Designing a minibinder for a Micromonospora cellulose-binding domain-containing protein

The starting design is a 76-residue minibinder that lays two helices against the strands and neighboring loops of a cellulose-binding domain-containing protein from Micromonospora.

Target sequence: MRLIPSRRAALFAAITATTLVAGTLTAVTAAAAATGCRVDYRITNQWGGGFGADITITNLGDPVNGWTLTWSYTAGQQVAQAWNATVSQSGAQVTARDAGHNARIDTNGTANFGFNGSWNDRSNPVPDSFALNGTTCTGTANPTTSPPPST

Starting design: GDEDEEDESEGELSKEQMKAMMKIFNKAAQLIQAKAKAKGKMSNVNRLARLLQRAMAEIKSPKEFEKYAKKVIKMV

This is the structural model for those sequences.
């Protein structure tokens, strides 16, 4: 009975046919790609030593209930007074947390907050990236001081 | 004396005005949030803060800005 070559071939084929995992991984990969966020960082006003900013978070992933937005400044900017968020800072690292009433962001929903901060009168670059609940976002804001149109 | 330029005296007038307007803004933002929380109207805070940010770009007098900020606080 020549089952030995057939069994080894069938066993390897059956084990390598754990393509079930590959199909499952494909579905999981697509879901993971949908978990992003985008941040619109807008400088609303800038003067000697100070600036105002308006931040809009767009959640591209599953709904969140409670958010933390983090970013790093590259030019010594400091956050001073914020609204619609509680902001803390350690060196270059900034952490903004929801204010409770805006803690929920549905898929494709937004949350908005703002702050005034300080800068060195030389450079006030937009942060390179933002993370929402530890997930890096894809969007960046305009670095200019153009105000949005009135509503 | 190569650093005795009067940059600070000229900048102090504009710098002092902007510093004063920043103080007014920060206090107004705190009051808006406190009042909105008490009234259950926290959804209005962003709109009102944006009104203040726009006004800060347009109004160059701390006294005029303070008058406007008081009006915005009443809108809560």
């Amino acid at each position: 009975m020549r089952l030995i070559p057939s069994r080894r071939a069938a066993l390897f084929a059956a084990i390598t046919a754990t393509t079930l995992v590959a199909g499952t991984l494909t579905a999981v990969t697509a879901a993971a790609a949908a978990t992003g966020c985008r941040v619109d960082y807008r400088i609303t006003n800038q003067w000697g030593g100070g600036f105002g900013a308006d931040i809009t978070i767009t959640n591209l992933g599953d709904p969140v209930n409670g958010w933390t937005l983090t970013w790093s400044y590259t030019a010594g900017q400091q956050v001073a007074q914020a609204w619609n968020a509680t902001v803390s800072q350690s060196g270059a690292q900034v952490t903004a947390r929801d204010a409770g009433h805006n803690a929920r962001i549905d898929t494709n929903g937004t949350a908005n907050f703002g702050f005034n901060g300080s800068w060195n009168d030389r450079s006030n670059p937009v942060p390179d990236s933002f993370a929402l609940n530890g997930t890096t976002c894809t969007g960046t804001a305009n670095p200019t001081t153009s105000p949005p149109p009135s509503t | 004396g190569d650093e005795d330029e009067e940059d600070e005296s000229e900048g102090e007038l504009s710098k002092e005005q902007m510093k004063a307007m920043m103080k007014i803004f920060n206090k107004a933002a705190q009051l808006i949030q406190a009042k909105a929380k008490a009234k259950g109207k926290m959804s209005n805070v962003n709109r009102l803060a944006r009104l203040l940010q726009r006004a800060m770009a347009e109004i160059k007098s701390p006294k005029e800005f303070e008058k406007y900020a008081k009006k915005v606080i009443k809108m809560v």

On helix 1, Met18 and Met22 rest against the target's Trp47, while Phe25, Ala29 and Gln33 meet its Trp83. Helix 2 runs from Met42, beside the target's His101, past Trp83 to Met56, back at Trp47. All structures and binding outcomes here are computed, not measured. Each design is compared with the parent sequence, meaning the best one so far.

Problem: Suppose we introduce S9D. What happens to binding?

Solution: Predicted binding stays put. Neither serine nor aspartate at this binder loop position keeps steady contact with the target, so the parent sequence stays.

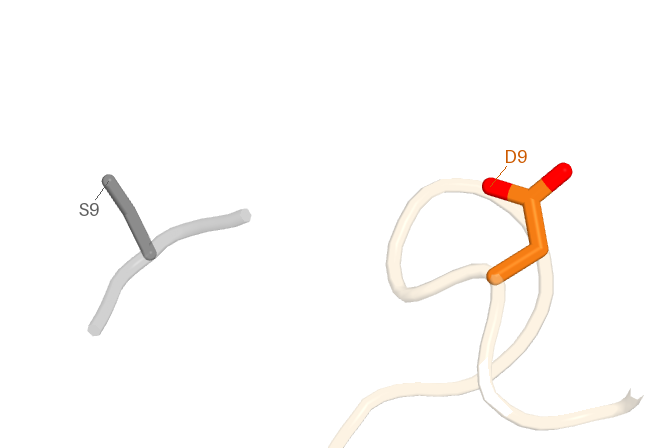
S9D, with the old binder laid onto the new pose and no target residue near enough to draw; close-ups show old side chains gray, new ones orange and target residues blue. Throughout, dashed lines are the polar contacts of just the one model drawn; only those that persist from model to model count as bonds in the text.

Problem: True or false: A49K makes the minibinder a weaker binder.

Solution: True, it is predicted to be weaker. Ala49 on helix 2 sits against the target's Trp83, and with lysine no reliable pose emerges. A long, charged side chain may be hard to bury there. Alanine stays.

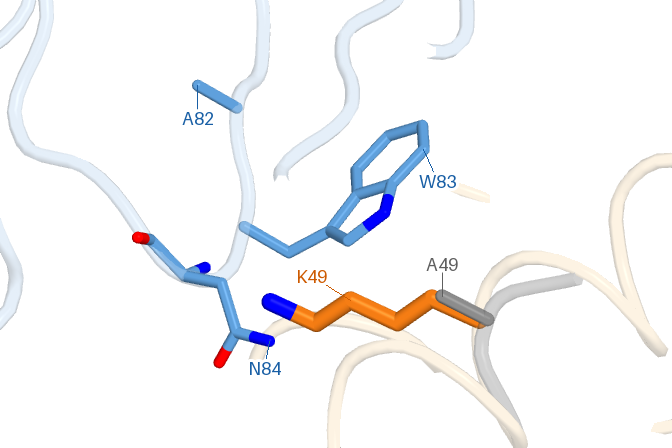
A49K laid onto the earlier pose, with target Ala82, Trp83 and Asn84.

Problem: Does Q33Y strengthen or weaken the complex?

Solution: It weakens the modelled complex. Gln33 on helix 1 touches the target's Trp83 and hydrogen-bonds to the backbone of its Asn84. The tyrosine design cannot be placed confidently, perhaps because a rigid ring cannot reproduce the amide's bond. Glutamine stays.

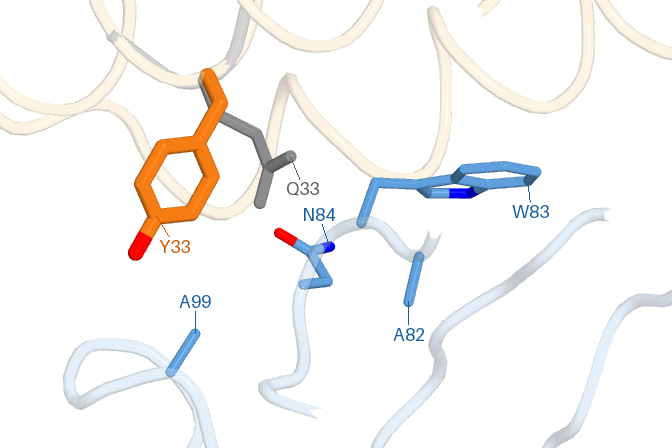
Q33Y laid onto the earlier pose, with target Ala82, Trp83, Asn84 and Ala99.

Problem: What happens to binding with N26A+N46T?

Solution: Predicted binding decreases, and the pose becomes uncertain. Asn26 on helix 1 touches the target's Gln81 and hydrogen-bonds to its Asn116, while Asn46 on helix 2 bonds to its Asn112. Either substitution could be responsible, and neither is kept.

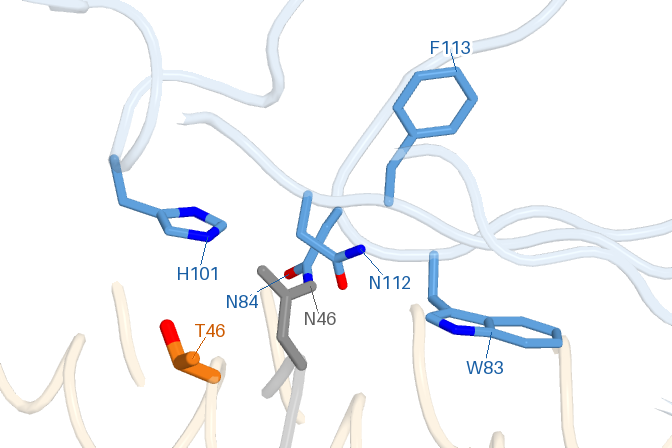
N46T, with target Trp83, Asn84, His101, Asn112 and Phe113.

Problem: True or false: N46D weakens binding.

Solution: True, the prediction is weaker, with no dependable pose. Aspartate is shaped like asparagine but lacks its side-chain hydrogen-bond donor, which may upset the pairing with the target's Asn112 in this parent sequence. The substitution is dropped.

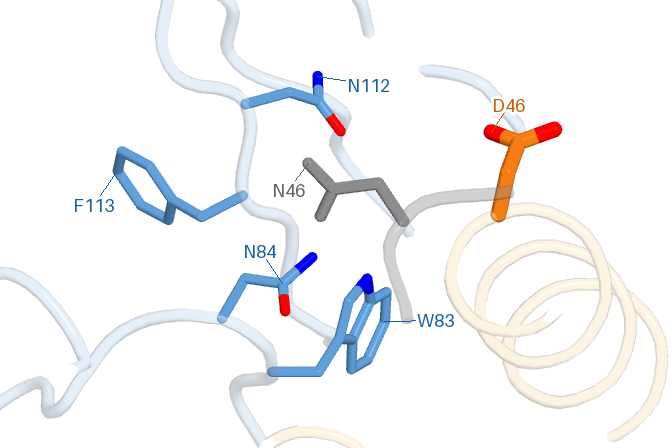
N46D, with target Trp83, Asn84, Asn112 and Phe113.

Problem: Does M56F strengthen or weaken the complex?

Solution: It greatly strengthens the predicted complex. Met56 on helix 2 touches the target's Trp47 and makes a backbone hydrogen bond to its Asn45. Phenylalanine lies against both residues without that bond. Its flat, rigid ring probably covers this surface better than flexible methionine does. This design becomes the parent sequence.

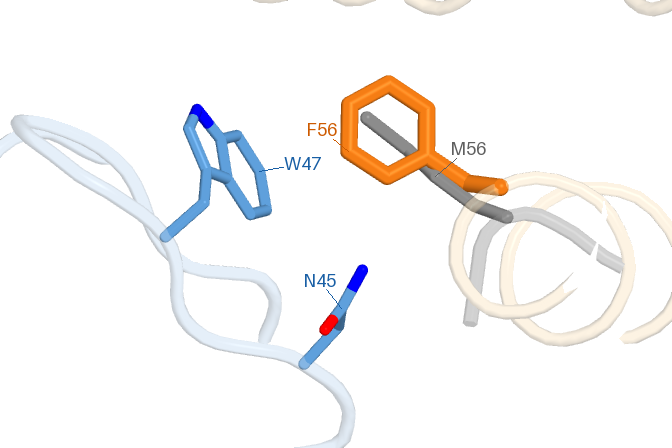
M56F, with target Asn45 and Trp47.

Problem: Suppose we introduce M18Y+A49M. How does binding respond?

Solution: Predicted binding increases. Tyr18 keeps the contact with the target's Trp47, and Met49 keeps the one with its Trp83. Larger side chains may cover these rings more fully, though the credit cannot be divided. The gain comes despite lost hydrogen bonds from binder Asn26 to target Asn116 and from binder Gln30 to target Gln81. Both substitutions carry forward.

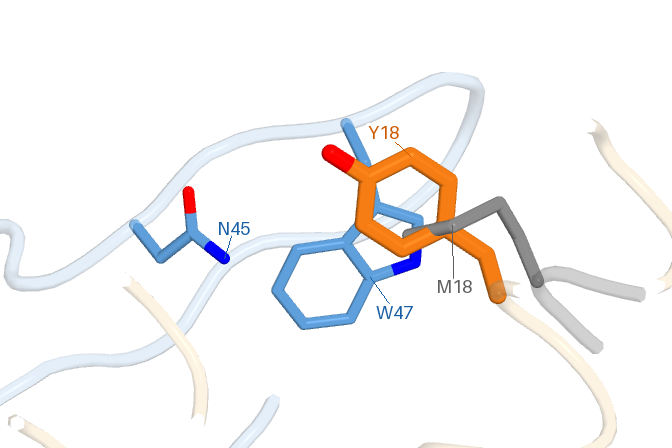
M18Y, with target Asn45 and Trp47.

Problem: True or false: V45K makes a weaker binder.

Solution: True, predicted binding is far weaker. Val45 on helix 2 nestles against the target's loop residue Asn84, and the lysine design finds no convincing pose. A long, charged chain probably fits this spot poorly. Valine stays.

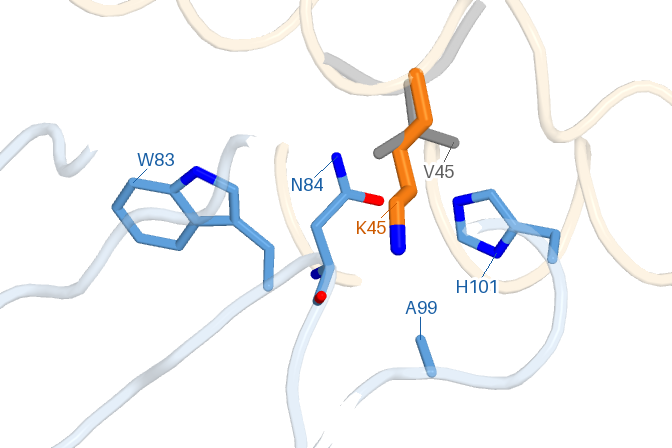
V45K laid onto the earlier pose, with target Trp83, Asn84, Ala99 and His101.

Problem: Does Y18I strengthen or weaken the complex?

Solution: It does neither in the model. Isoleucine meets the target's Trp47 as tyrosine does, so an aromatic ring seems unnecessary here. The parent sequence keeps Tyr18.

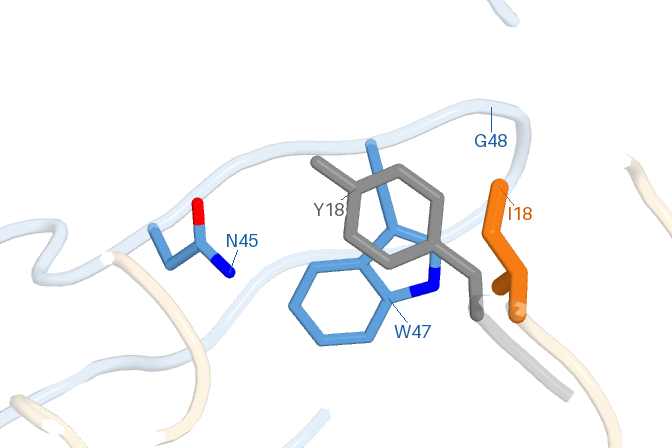
Y18I, with target Asn45, Trp47 and Gly48.

Problem: What happens to binding with N46S?

Solution: Predicted binding increases. In the current parent sequence, Asn46 touches the target's Asn112 but no longer hydrogen-bonds to it. Serine keeps the contact and bonds to both Asn84 and Asn112 of the target, suggesting that its hydroxyl is well placed between their amides. Ser46 joins the parent sequence.

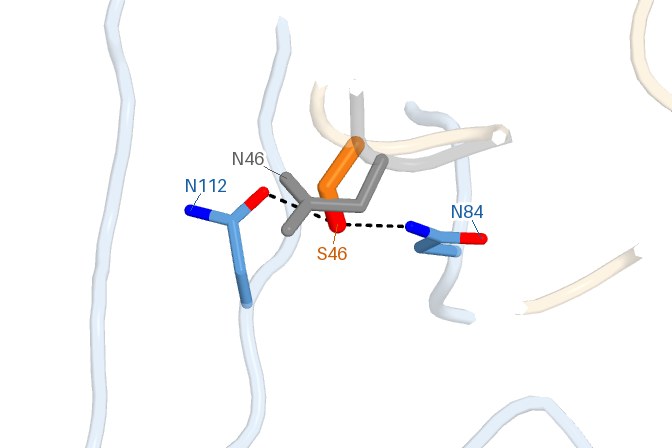
N46S, with target Asn84 and Asn112.

Problem: True or false: R50D+Q53M weakens binding.

Solution: True, the predicted loss is large, and no trustworthy pose remains. On helix 2, Arg50 forms a salt bridge with the target's Asp54 and a hydrogen bond to its Thr56, despite the like charge of target Arg42 nearby. Gln53 touches the target's Thr44 and Trp83 and bonds to its Ala53 backbone. Aspartate could repel Asp54, and methionine cannot make glutamine's bond, so either may be costly. Neither is kept.

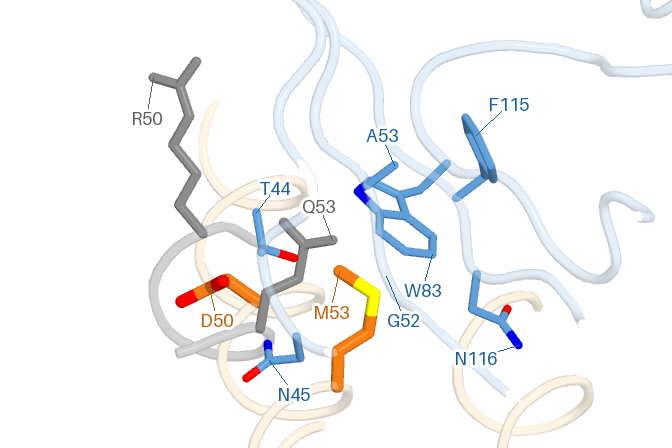
R50D+Q53M, with target Thr44, Asn45, Gly52, Ala53, Trp83, Phe115 and Asn116.

Problem: Does Y18H strengthen or weaken the complex?

Solution: Neither, as computed binding is about the same. The smaller, more polar histidine still leans on the target's Trp47, another sign of a tolerant position. Tyrosine stays.

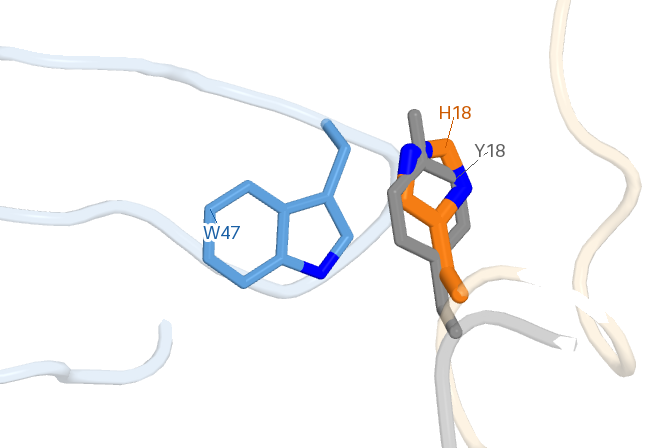
Y18H, with target Trp47.

Problem: Suppose we introduce R50P. What happens to binding?

Solution: Predicted binding falls sharply, leaving the pose unresolved. Proline cannot make arginine's bonds to the target's Asp54 and Thr56, and it may also distort helix 2, so the loss need not reflect the salt bridge alone. Arginine stays.

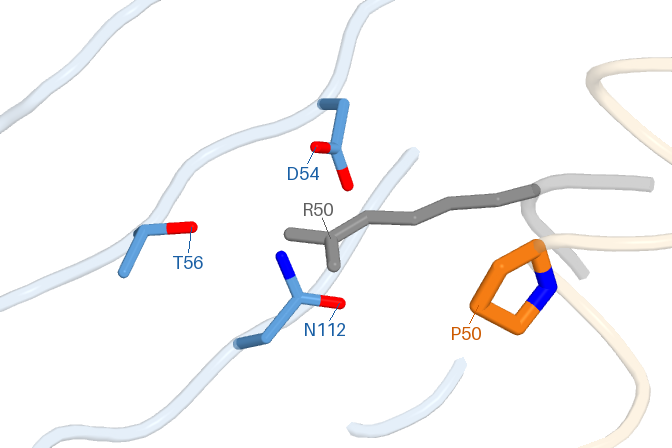
R50P, with target Asp54, Thr56 and Asn112.

Problem: True or false: V45A makes a weaker binder.

Solution: True, it is modelled as much weaker, with no settled pose. Alanine is uncharged, so lysine's charge cannot be the whole story here. Valine's branches probably fill space beside the target's Asn84 that alanine leaves empty. The parent sequence is unchanged.

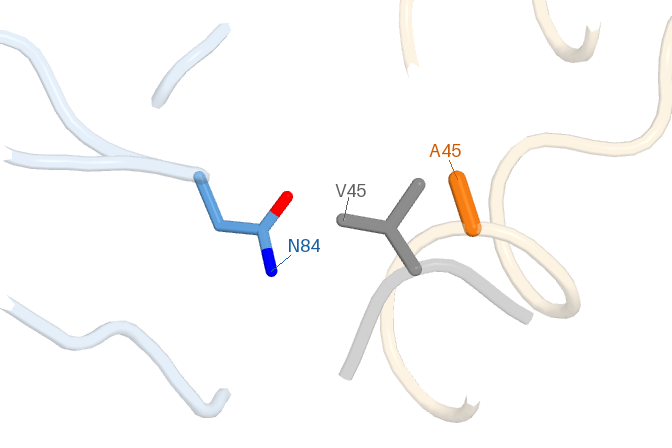
V45A, with target Asn84.

Problem: Does M42H+E58H strengthen or weaken the complex?

Solution: It weakens the predicted complex. On helix 2, His42 touches the target's His101 as methionine does, and position 58 has no lasting target contact before or after. The contacts do not explain the loss, and both substitutions are dropped.

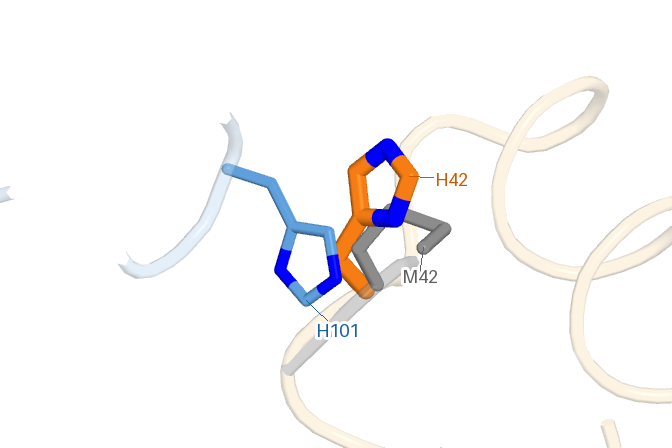
M42H, with target His101.

Problem: What happens to binding with V45Y?

Solution: Predicted binding decreases greatly. In place of valine's contact with Asn84, tyrosine only grazes the target's Trp83, Asn84 and His101. Binder Gln33 loses its hold on Trp83 and the Asn84 backbone, and binder Ser46 loses its bond to target Asn112. The bulky ring seems to push its neighbors out of position. Valine stays.

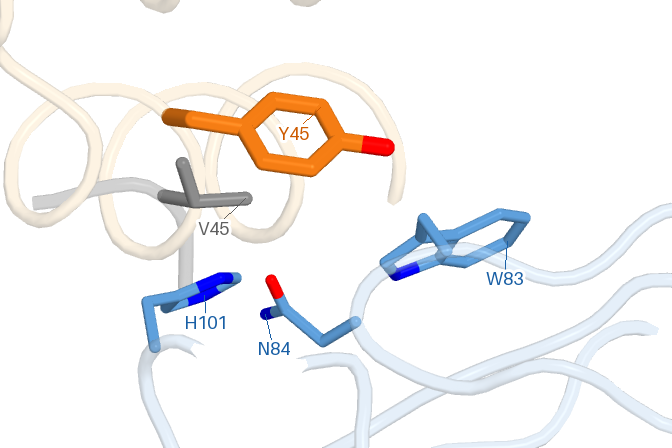
V45Y, with target Trp83, Asn84 and His101.

Problem: True or false: E58L weakens binding.

Solution: False; predicted binding barely shifts. Neither glutamate nor leucine at this helix 2 position engages the target consistently, which probably explains why removing the charge matters little. Glutamate stays.

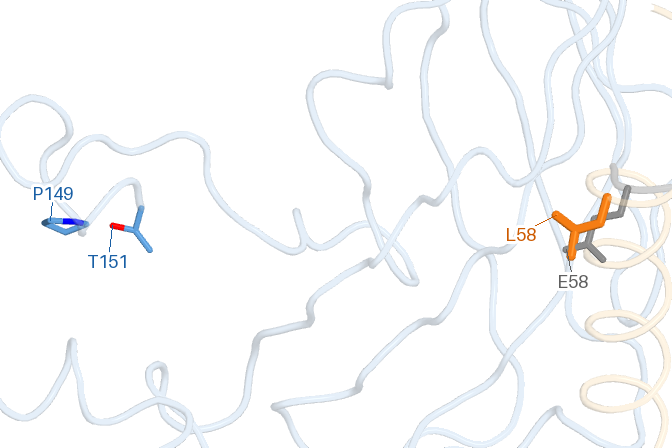
E58L, with target Pro149 and Thr151.

Problem: Does S46E strengthen or weaken the complex?

Solution: It does neither in the prediction. Glutamate touches the target's Asn112 but lacks serine's hydrogen bonds to it and to Asn84. Those bonds are apparently dispensable, and negative charge alone cannot explain the N46D result in the earlier parent sequence. Serine stays.

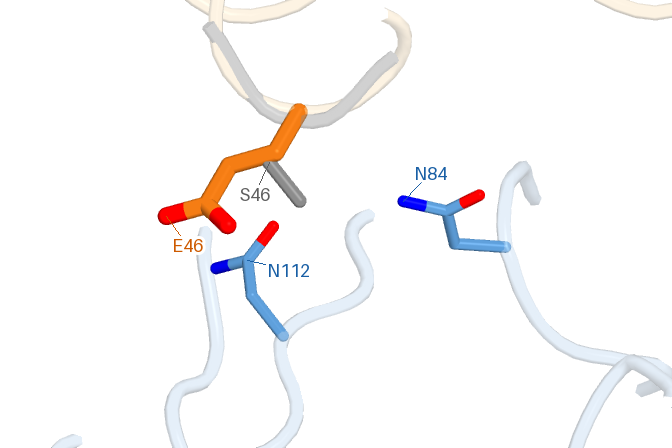
S46E, with target Asn84 and Asn112.

The best design overall is M18Y+N46S+A49M+M56F, which has a confidently modelled interface and far better predicted binding than the start.

Final design: GDEDEEDESEGELSKEQYKAMMKIFNKAAQLIQAKAKAKGKMSNVSRLMRLLQRAFAEIKSPKEFEKYAKKVIKMV

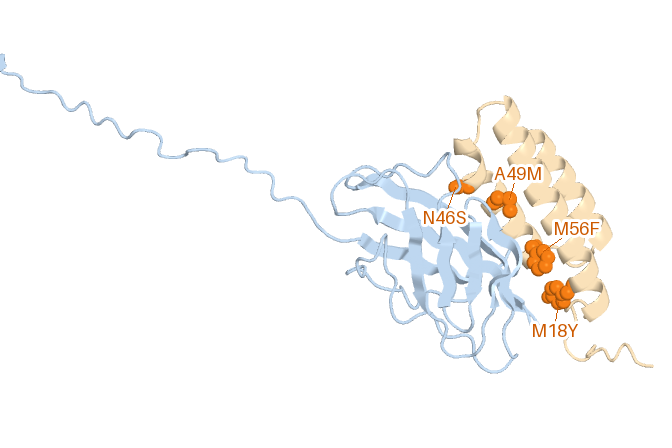
The final complex, with the target pale blue, the binder pale orange and side chains that differ from the start as orange spheres.

For this target, the predictions favor covering its Trp47 and Trp83 with largely nonpolar side chains. At Trp47, the binder's Phe56 gives the largest gain, alongside Met22 and a position 18 that accepts tyrosine, isoleucine or histidine. Around Trp83 sit the binder's Phe25, Gln33, Gln53 and Met49, although the benefit of that methionine is never tested alone.

Beside the target's Asn84, the predictions favor compact, branched valine at binder position 45, with serine or glutamate at 46 facing the target's Asn112. They also favor keeping the binder's Arg50 opposite the target's Asp54, and Gln33 within hydrogen-bonding reach of the target backbone. They disfavor lysine, alanine or tyrosine at 45, lysine at 49, tyrosine at 33, proline at 50 and, at least in the starting design, aspartate at 46. The pairs N26A+N46T, R50D+Q53M and M42H+E58H also lower predicted binding, while the single substitutions at 9 and 58, outside the steady interface, make little difference.